Biochemist: Which surface does this minibinder cover? The target is an OmpA family protein from Fibrobacter, possibly just one domain of it.

The target sequence is: MENCKKYAEIAKLQGETQAIQNHIAENWEKRAATNRTIEAIQEQIGEARSGKVSDLEAEKQAIKAQKDKLEASKNEAMDKLNALQSQMIQVTKDARGIILSMSDILFDVGRATLKTDLMTSLAKIAGILSVYQQFDVSIEGNTDNTGSEEFNMTLSQQRAENVMKFLVEQGIAETRLTAKGLGMTMPIADNSTKEGRQKNRRVDLVITDRTQKVK

The 63-residue starting binder is: MNHMIREMKDDILAMTPEEKEAAWKEAQRKLNEAQAKAKTDNSEETRDEIMKQLIMLIQLALL

Co-folded model of the target and the binder:
Amino acid sequence: MENCKKYAEIAKLQGETQAIQNHIAENWEKRAATNRTIEAIQEQIGEARSGKVSDLEAEKQAIKAQKDKLEASKNEAMDKLNALQSQMIQVTKDARGIILSMSDILFDVGRATLKTDLMTSLAKIAGILSVYQQFDVSIEGNTDNTGSEEFNMTLSQQRAENVMKFLVEQGIAETRLTAKGLGMTMPIADNSTKEGRQKNRRVDLVITDRTQKVK
Amino acid sequence: MNHMIREMKDDILAMTPEEKEAAWKEAQRKLNEAQAKAKTDNSEETRDEIMKQLIMLIQLALL
């Protein structure tokens, strides 16, 4: 149920993204036309010697203000889009290495199937790992505390294995990867709150530098 | 280092595509240098630089 709401919210935001991109293109065309109008008005002002000059300057300023407002609206929309995309994956570091925490909304609800956005992100990560081969990855599936412990262990294991399989398909050697389901045994937030359960529903990619092993 | 990671994220979100491309090339250059240095100088500073630049590449790729 919660994942269905989150998927529907993401799909709605993706549709809004296309609409915003179309609007941005229209705004750039309007700005170009506005600049040509301003130039024509400036020529007219140079010839005017009466009280009409103030009217033309007021029109020029109104057009400039409209142009500035459109640019600000475009920038705000782009900032919102970037902020929403960054909420799906969180990067932290602990003693084991770098932790990439990938929200469960990147999987189908109650299933281990990877969504396209997750495959795209994993392909980018695989590209980096291919260039820098000293890094190993432990893939850890996690759930919140809803549902049975057995179901959560199975689901988390299957998700971790599917992420590993995708990385192998991207060219990462299996010897660099491990996959394990942790079920609900390793919470990072309070399961009594909706927000805490969302944080616990994740897959962690733990990236470790093999050359920093303790002897 | 998690404070630095948050600052990196904020910086990257403010970048233009051209700035991101330049940051990517610089992070690769620094990571390559740190890896080469680590072969002869396995200091904590060198290893921290490796991890810092790897984090930068990852965040540039994801953001």
């Amino acid at each position: 149920m919660e994942n269905c709401k989150k998927y529907a919210e993401i799909a709605k935001l993706q549709g809004e993204t296309q609409a915003i991109q179309n609007h941005i293109a229209e705004n750039w065309e309007k700005r170009a036309a506005t600049n040509r109008t301003i130039e024509a008005i400036q020529e007219q002002i140079g010839e005017a010697r009466s009280g009409k000059v103030s009217d033309l300057e007021a029109e020029k300023q109104a057009i400039k203000a409209q142009k500035d407002k459109l640019e600000a609206s475009k920038n705000e929309a782009m900032d919102k889009l970037n902020a929403l995309q960054s909420q799906m994956i969180q990067v932290t570091k602990d003693a084991r290495g770098i932790i990439l925490s990938m929200s469960d909304i990147l999987f189908d609800v109650g299933r281990a199937t990877l969504k396209t956005d997750l495959m795209t992100s994993l392909a980018k990560i695989a590209g980096i790992l291919s260039v820098y081969q000293q890094f190993d990855v432990s893939i850890e599936g996690n759930t919140d505390n809803t549902g049975s412990e057995e179901f959560n262990m199975t689901l988390s294991q299957q998700r971790a294995e599917n992420v590993m399989k995708f990385l192998v398909e991207q060219g990462i050697a299996e010897t660099r990867l491990t996959a394990k389901g942790l079920g609900m045994t390793m919470p990072i937030a309070d399961n009594s709150t909706k927000e805490g359960r969302q944080k616990n529903r994740r897959v962690d990619l733990v990236i470790t530098d093999r050359t920093q092993k303790v002897k | 280092m998690n404070h630095m990671i948050r600052e990196m994220k904020d910086d990257i979100l403010a970048m233009t595509p051209e700035e991101k491309e330049a940051a990517w090339k610089e992070a690769q250059r620094k990571l390559n240098e740190a890896q080469a240095k680590a072969k002869t100088d396995n200091s904590e500073e060198t290893r921290d630089e490796i991890m810092k630049q790897l984090i930068m590449l990852i965040q540039l790729a994801l953001l």

Structural biologist: It covers a largely hydrophobic patch, where the target's strands present Val91, Ile98 and Phe135, a helix presents Ile125 and Ile128, and a loop adds Tyr132. All three binder helices reach the target, the third most extensively. The structures and the effects on binding are computed with a model, not measured.

Biochemist: That design is our baseline. The first step swaps two binder residues, Asn32Ala and Arg47His. Asn32 hydrogen-bonds to target Tyr132, and Arg47 rests against target Gln212. What happens?

Structural biologist: Predicted binding is about the same, so the baseline stays. Ala32 has no lasting contact, while His47 still meets Gln212. The hydrogen bond seems dispensable here.

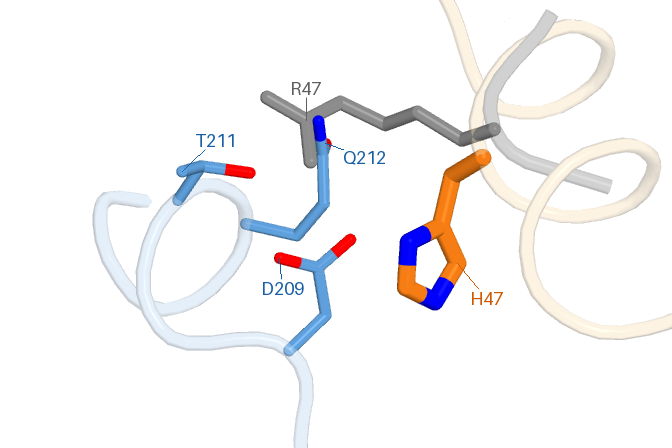
Arg47His is shown with the old side chain in gray, the new one in orange, and target Asp209, Thr211 and Gln212 in blue. Each close-up shows one of several predicted models, with close polar atoms joined by dashes; the description keeps to bonds found in a majority of the models.

Biochemist: Next come Leu54Phe, Ile58Thr, Gln59Gly and Leu62Gly in helix 3. On the target, Leu54 and Ile58 share Ile98, Gln59 touches Val91, and Leu62 meets Ile89, Ser121 and Ile125.

Structural biologist: This is a far poorer predicted binder, with no reliable placement on the target. Glycines probably cost both packing and helix stability, though any of the four swaps could contribute.

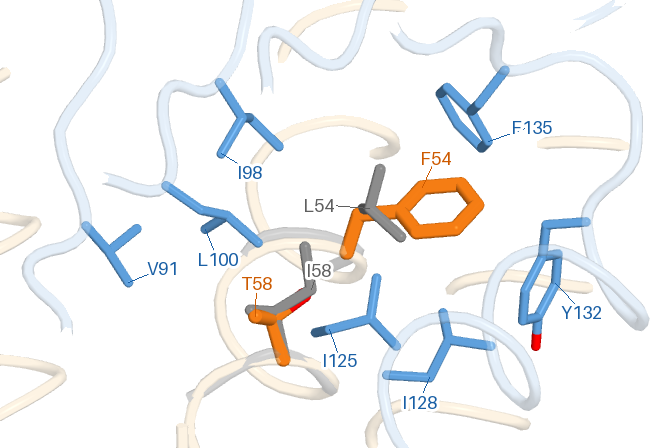
Leu54Phe and Ile58Thr are overlaid on the baseline pose near target Ile98, Leu100 and Phe135.

Biochemist: What about Arg47Trp with Leu57Val? These helix 3 residues touch target Gln212 and Tyr132, respectively.

Structural biologist: The pair is predicted to destabilize the complex. The binder sits differently, with Trp47 against target Met88 and Asp117, and Val57 against target Val91. Valine may be too short to hold Tyr132, or the bulky tryptophan may favor another site.

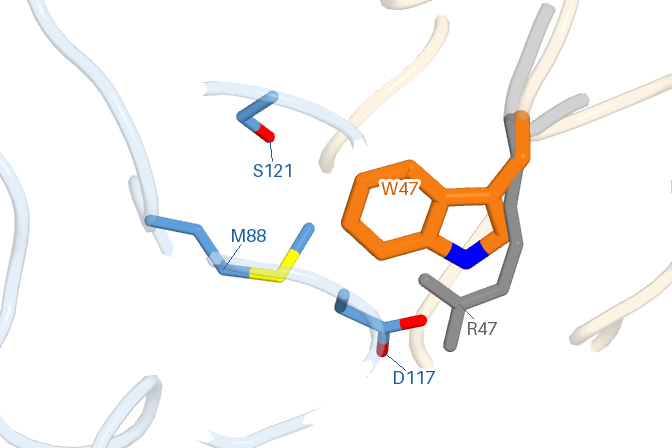
Arg47Trp appears near target Met88, Asp117 and Ser121, with the old binder overlaid on the new pose.

Biochemist: Suppose Arg47Asn, beside Gln212, comes with Met51Gln. Met51 lies against target Lys93, Gly97 and Ile98.

Structural biologist: By the model, that variant is much less likely to bind, and no trustworthy pose emerges. A polar amide may be a poor substitute for methionine against Ile98, but its effect isn't isolated.

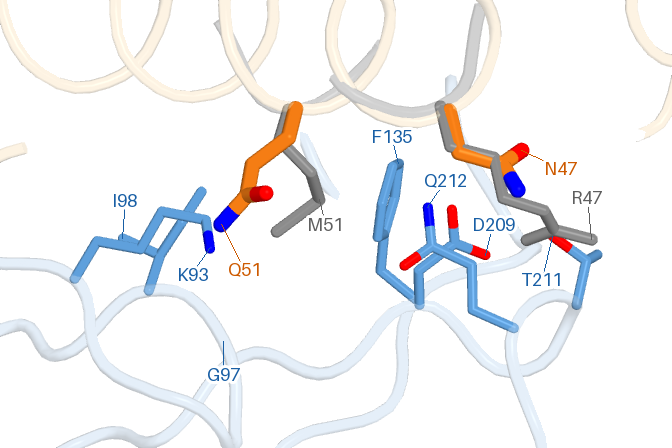
Met51Gln and Arg47Asn are superimposed on the baseline pose near target Lys93, Ile98 and Gln212.

Biochemist: In helix 1, Asn2 hydrogen-bonds to the backbone of target Lys93, and Lys9 grazes target Ser86. How do Asn2Phe and Lys9Met fare?

Structural biologist: They give a poorer predicted binder. Phe2 leans on target Thr92 without the backbone bond, and Met9 finds no steady partner. This edge may prefer side chains that donate hydrogen bonds.

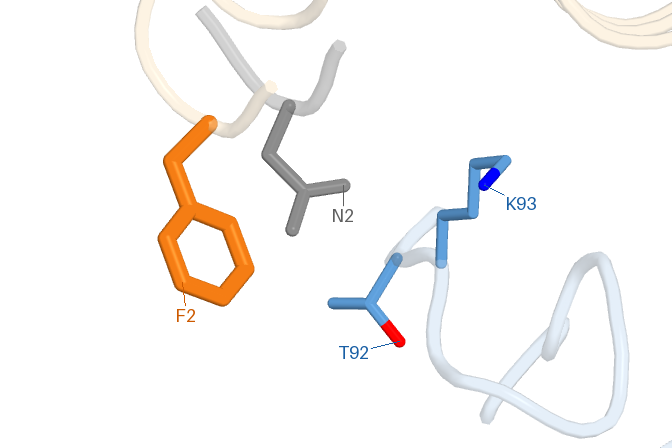
Asn2Phe is shown beside target Thr92 and Lys93.

Biochemist: Another step combines Met1Lys, Lys9Met, Leu13Tyr and Leu54Val. On the target, Met1 touches Lys93, Lys9 brushes Ser86, Leu13 meets Asn82, and Leu54 sits against Ile98 and Phe135.

Structural biologist: Together they are predicted to destabilize the complex severely, leaving the pose uncertain. Valine could leave a gap in the hydrophobic center, and Lys1 might repel Lys93, but both are inferences.

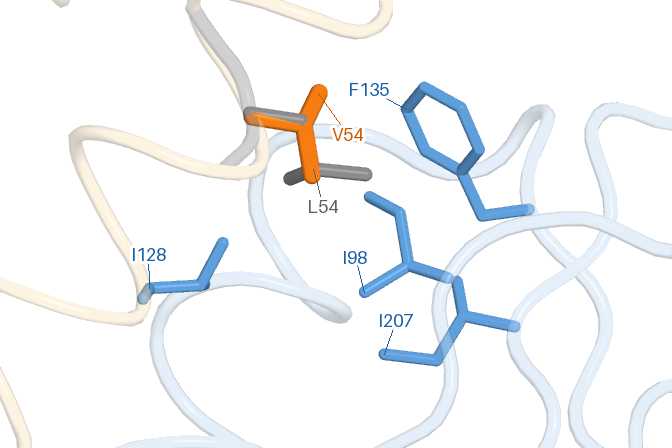
Leu54Val is laid onto the baseline pose among target Ile98, Ile128, Phe135 and Ile207.

Biochemist: And Ile55Leu with Leu62Phe? Ile55 contacts target Ile98, while Leu62 fits among target Ile89, Ser121 and Ile125.

Structural biologist: Binding becomes far less likely, by the model, which cannot place the binder with confidence. Both swaps stay hydrophobic, so shape probably matters at one or both sites: a rigid ring may not fit where leucine does.

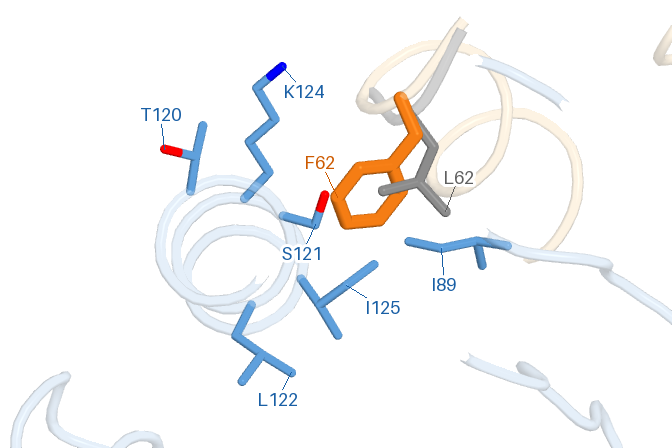
Leu62Phe is overlaid on the baseline pose near target Ile89, Ser121 and Ile125.

Biochemist: In helix 2 we have Trp24Phe and Gln35Ile. Trp24 touches target Ile128. Gln35 lies against target Tyr132 and Gln134, hydrogen-bonding to the latter.

Structural biologist: These are predicted to stabilize the complex, and both enter the baseline. Ile35 keeps both neighbors without the hydrogen bond. Phe24 has no steady contact, and binder Ala61 loses its packing against target Lys124. Isoleucine may offer Tyr132 a better nonpolar surface, although the contacts don't clearly explain the gain or say which swap earns it.

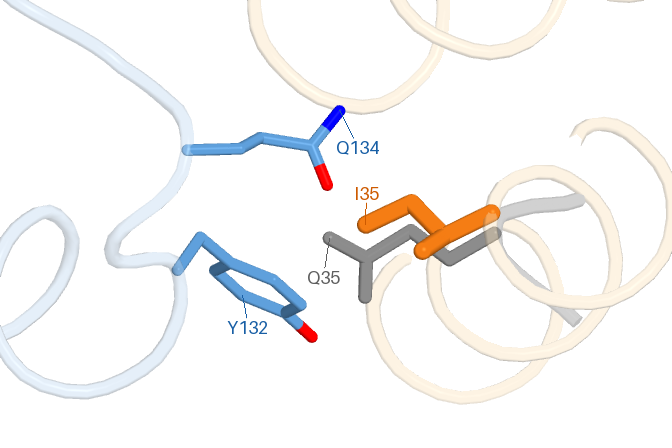
Gln35Ile is shown beside target Tyr132 and Gln134.

Biochemist: From that baseline, what do Ile5Trp and Ile50His do? Ile5 covers target Val91 and Thr92, and Ile50 touches target Phe135.

Structural biologist: They make a much poorer predicted binder. Trp5 shifts to target Thr92 and Lys93, and His50 trades Phe135 for a hydrogen bond to target Asp209. Binder Asp48 gains a salt bridge to Lys93, which binder Met1 leaves. The new polar contacts apparently cannot replace the lost hydrophobic ones.

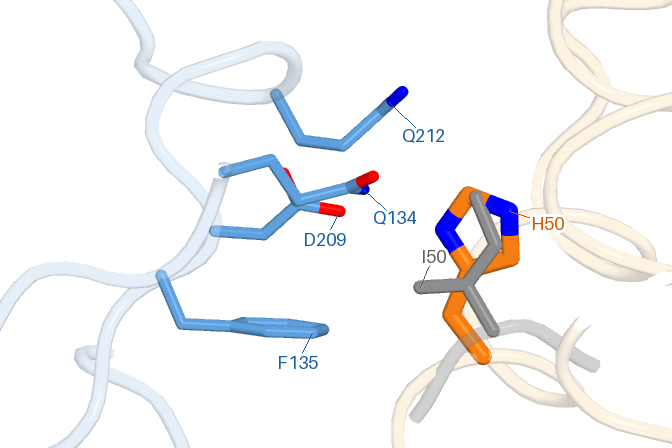
Ile50His is drawn with target Gln134, Phe135, Asp209 and Gln212.

Biochemist: Now take Ile35Phe, Leu57Gln, Ala61Tyr and Leu63Ile. Ile35 and Leu57 share target Tyr132, Ala61 has a backbone hydrogen bond to target Lys124, and Leu63 just reaches target Gln85.

Structural biologist: The model predicts a strongly destabilized complex. Phe35 extends to target Phe135, which binder Ile50 loses. Gln57 hydrogen-bonds to Tyr132, Tyr61 adds target Ile128, and Ile63 remains peripheral. Perhaps Phe35 displaces Ile50, or burying polar Gln57 costs more than its bond returns.

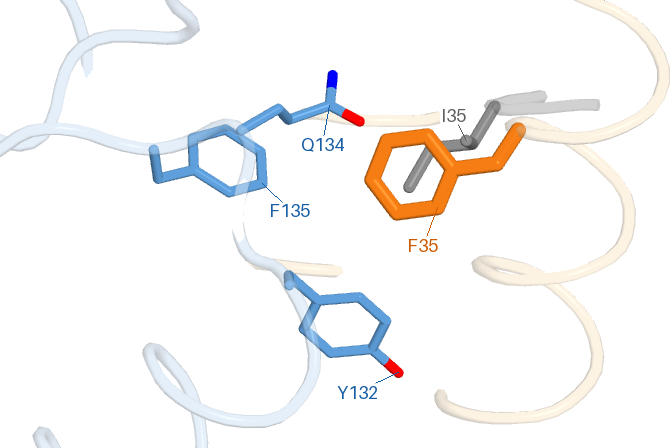
Ile35Phe appears with target Tyr132, Gln134 and Phe135.

Biochemist: How about Ile5Val, Arg47Leu, Ala61Leu and Leu63Tyr? Their present target partners are Val91 and Thr92 for Ile5, Gln212 for Arg47, Lys124 for Ala61 and, faintly, Gln85 for Leu63. Arg47 also sits near the like charge of target Lys215.

Structural biologist: By the model, it is about as likely to bind, so none is kept. Val5 retains only Val91, Leu47 stays on Gln212, and Leu61 packs against target Lys124 and Ile128. Tyr63 reaches target Ser86 and Val91 and hydrogen-bonds to the backbone of target Ile89. Binder Leu62 loses target Ile125, however, so gains and losses may cancel.

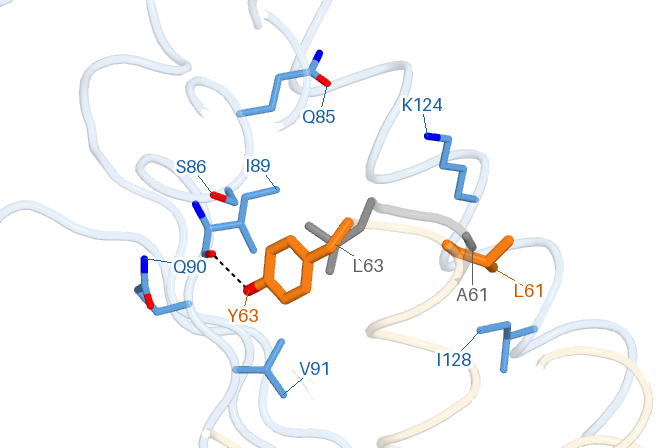
Leu63Tyr and Ala61Leu are shown with target Ser86, Ile89, Val91, Lys124 and Ile128.

Biochemist: The next step is Lys9Arg, Leu31Phe, Asn32Asp and Ile35Val. In this baseline, Lys9 hydrogen-bonds to both the backbone and side chain of target Ser86, and the other three contact target Tyr132.

Structural biologist: That set yields a far poorer predicted binder. Arg9 keeps only the side-chain bond, Asp32 hardly reaches Tyr132, and Val35 merely skims target Gln134. Phe31 adds target Phe135 as binder Ile50 loses it. A looser hold around Tyr132 and competition for Phe135 are plausible causes.

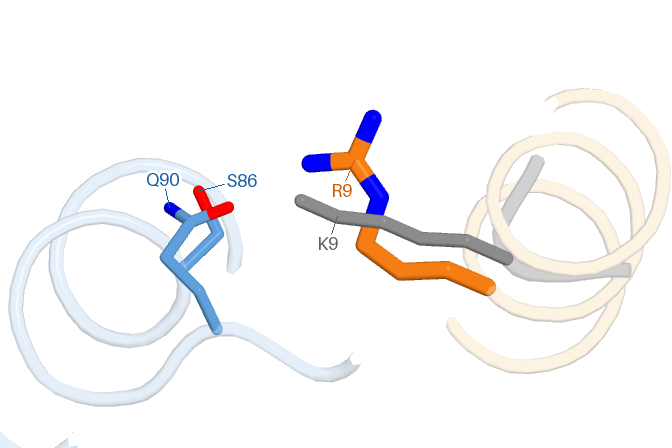
Lys9Arg is drawn beside target Ser86 and Gln90.

Biochemist: What if Asn32Leu replaces the hydrogen bond to target Tyr132, while Ile35His changes the residue lying against Tyr132 and Gln134?

Structural biologist: A large destabilization is predicted. Leu32 packs against Tyr132, but His35 keeps only Gln134. Since losing the Asn32 bond is tolerated in the first step, I suspect histidine's withdrawal from Tyr132.

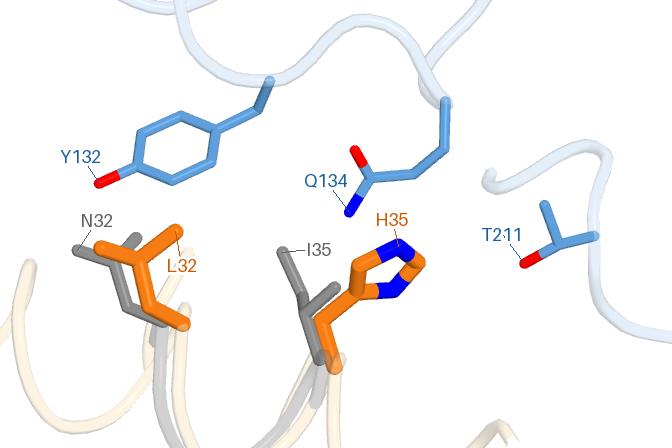
Ile35His and Asn32Leu appear with target Tyr132, Gln134 and Thr211.

Biochemist: Consider Ala14Lys, Asn32Asp, Leu57Met and Gln59Leu. Ala14 has no steady target contact, Asn32 and Leu57 meet target Tyr132, and Gln59 now only brushes target Val91.

Structural biologist: This is a better predicted binder, and all four join the baseline. Met57 spans target Ile128 and Tyr132, Leu59 settles against Val91, Asp32 keeps the hydrogen bond, and Lys14 stays off the interface. Binder Phe24 gains Ile128, binder Ile55 gains Val91, and binder Lys9 bonds to the backbone of target Ile89. Broader hydrophobic coverage probably helps, though no swap is isolated.

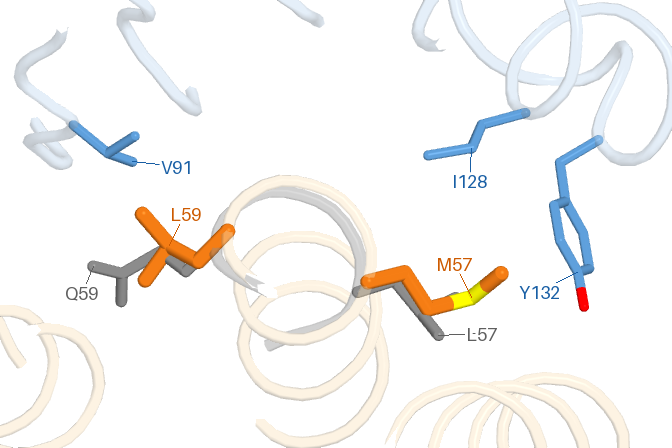
Leu57Met and Gln59Leu are shown with target Val91, Ile128 and Tyr132.

Biochemist: Then Arg47Gln, at target Gln212, comes with Met57Leu, reverting the residue that spans target Ile128 and Tyr132.

Structural biologist: Predicted stability is essentially unchanged, and the baseline stands. Gln47 adds a hydrogen bond to Gln212, while Leu57 keeps only Tyr132 and binder Phe24 loses Ile128. Either methionine isn't essential to the previous gain, or the new bond compensates.

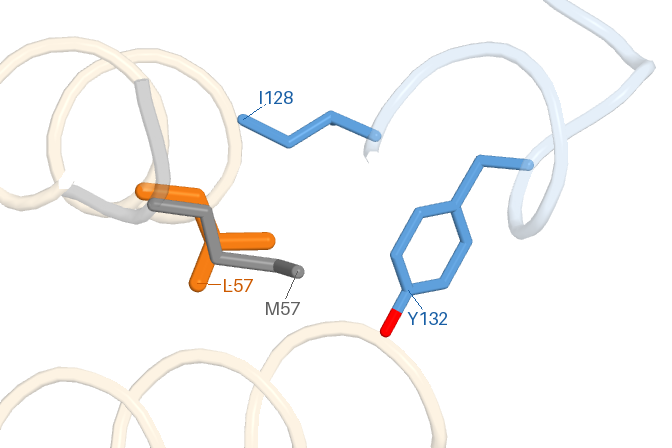
Met57Leu is drawn beside target Ile128 and Tyr132.

Biochemist: What of Ile5His, Lys9Met, Leu59Glu and Leu62Tyr? Ile5 and Leu59 share target Val91, and Lys9 bonds to target Ser86, Ile89 and Gln90. Leu62 nests among target Ile89, Leu100, Ser121, Lys124 and Ile125.

Structural biologist: The model makes this variant much less likely to bind. Met9 loses the hydrogen-bond network, Tyr62 keeps only Ile89 and Ser121, and binder Met1, Asn2 and Met51 let go of target Lys93. His5 and Glu59 still touch Val91, with His5 bonding to its backbone, but polar groups probably suit its side chain poorly. Several losses may add up.

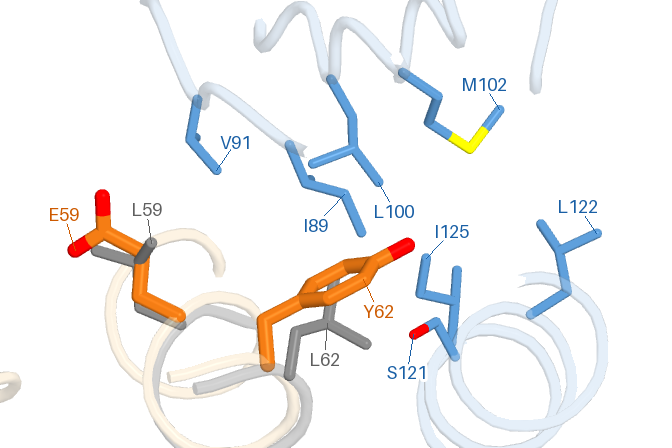
Leu62Tyr and Leu59Glu appear among target Ile89, Val91, Leu100, Ser121 and Ile125.

Biochemist: Which design comes out best overall?

Structural biologist: The one carrying Ala14Lys, Trp24Phe, Asn32Asp, Gln35Ile, Leu57Met and Gln59Leu. It is a far better predicted binder than the start, with a confidently modelled interface.

Its sequence is: MNHMIREMKDDILKMTPEEKEAAFKEAQRKLDEAIAKAKTDNSEETRDEIMKQLIMMILLALL

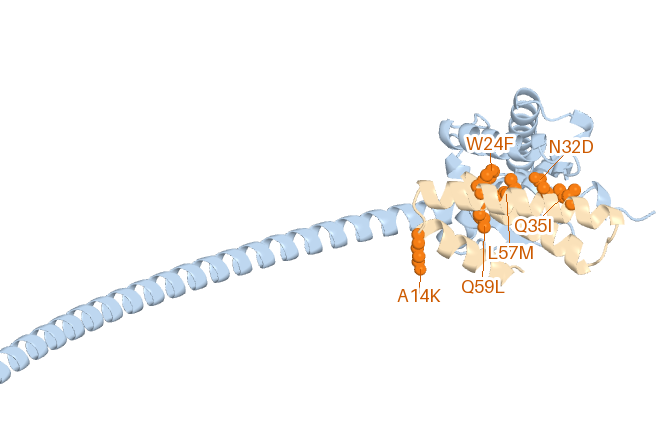
The whole final complex shows the target in pale blue and the binder in pale orange, with side chains that differ from the start as orange spheres.

Biochemist: So what does this target want from a binder?

Structural biologist: The predictions favor a nonpolar, nonaromatic face on helix 3. Binder Ile50, Met51, Leu54 and Ile55 cover target Phe135 and Ile98, Leu59 covers target Val91, and Ile58 and Leu62 meet target Ile125. Around target Tyr132, they favor binder Leu31, Ile35 and methionine or leucine at 57, with Asp32 supplying a hydrogen bond. On helix 1, Ile5 adds packing against Val91, while Asn2 and Lys9 donate hydrogen bonds to the target's backbone.

Binder position 47 accepts histidine, leucine or glutamine in the combinations seen. The predictions argue against polar residues or glycine in the hydrophobic face, rings at 35 or 62, and methionine at 9. Because every step combines swaps, these preferences are inferred, and extra contacts alone do not ensure a better predicted binder.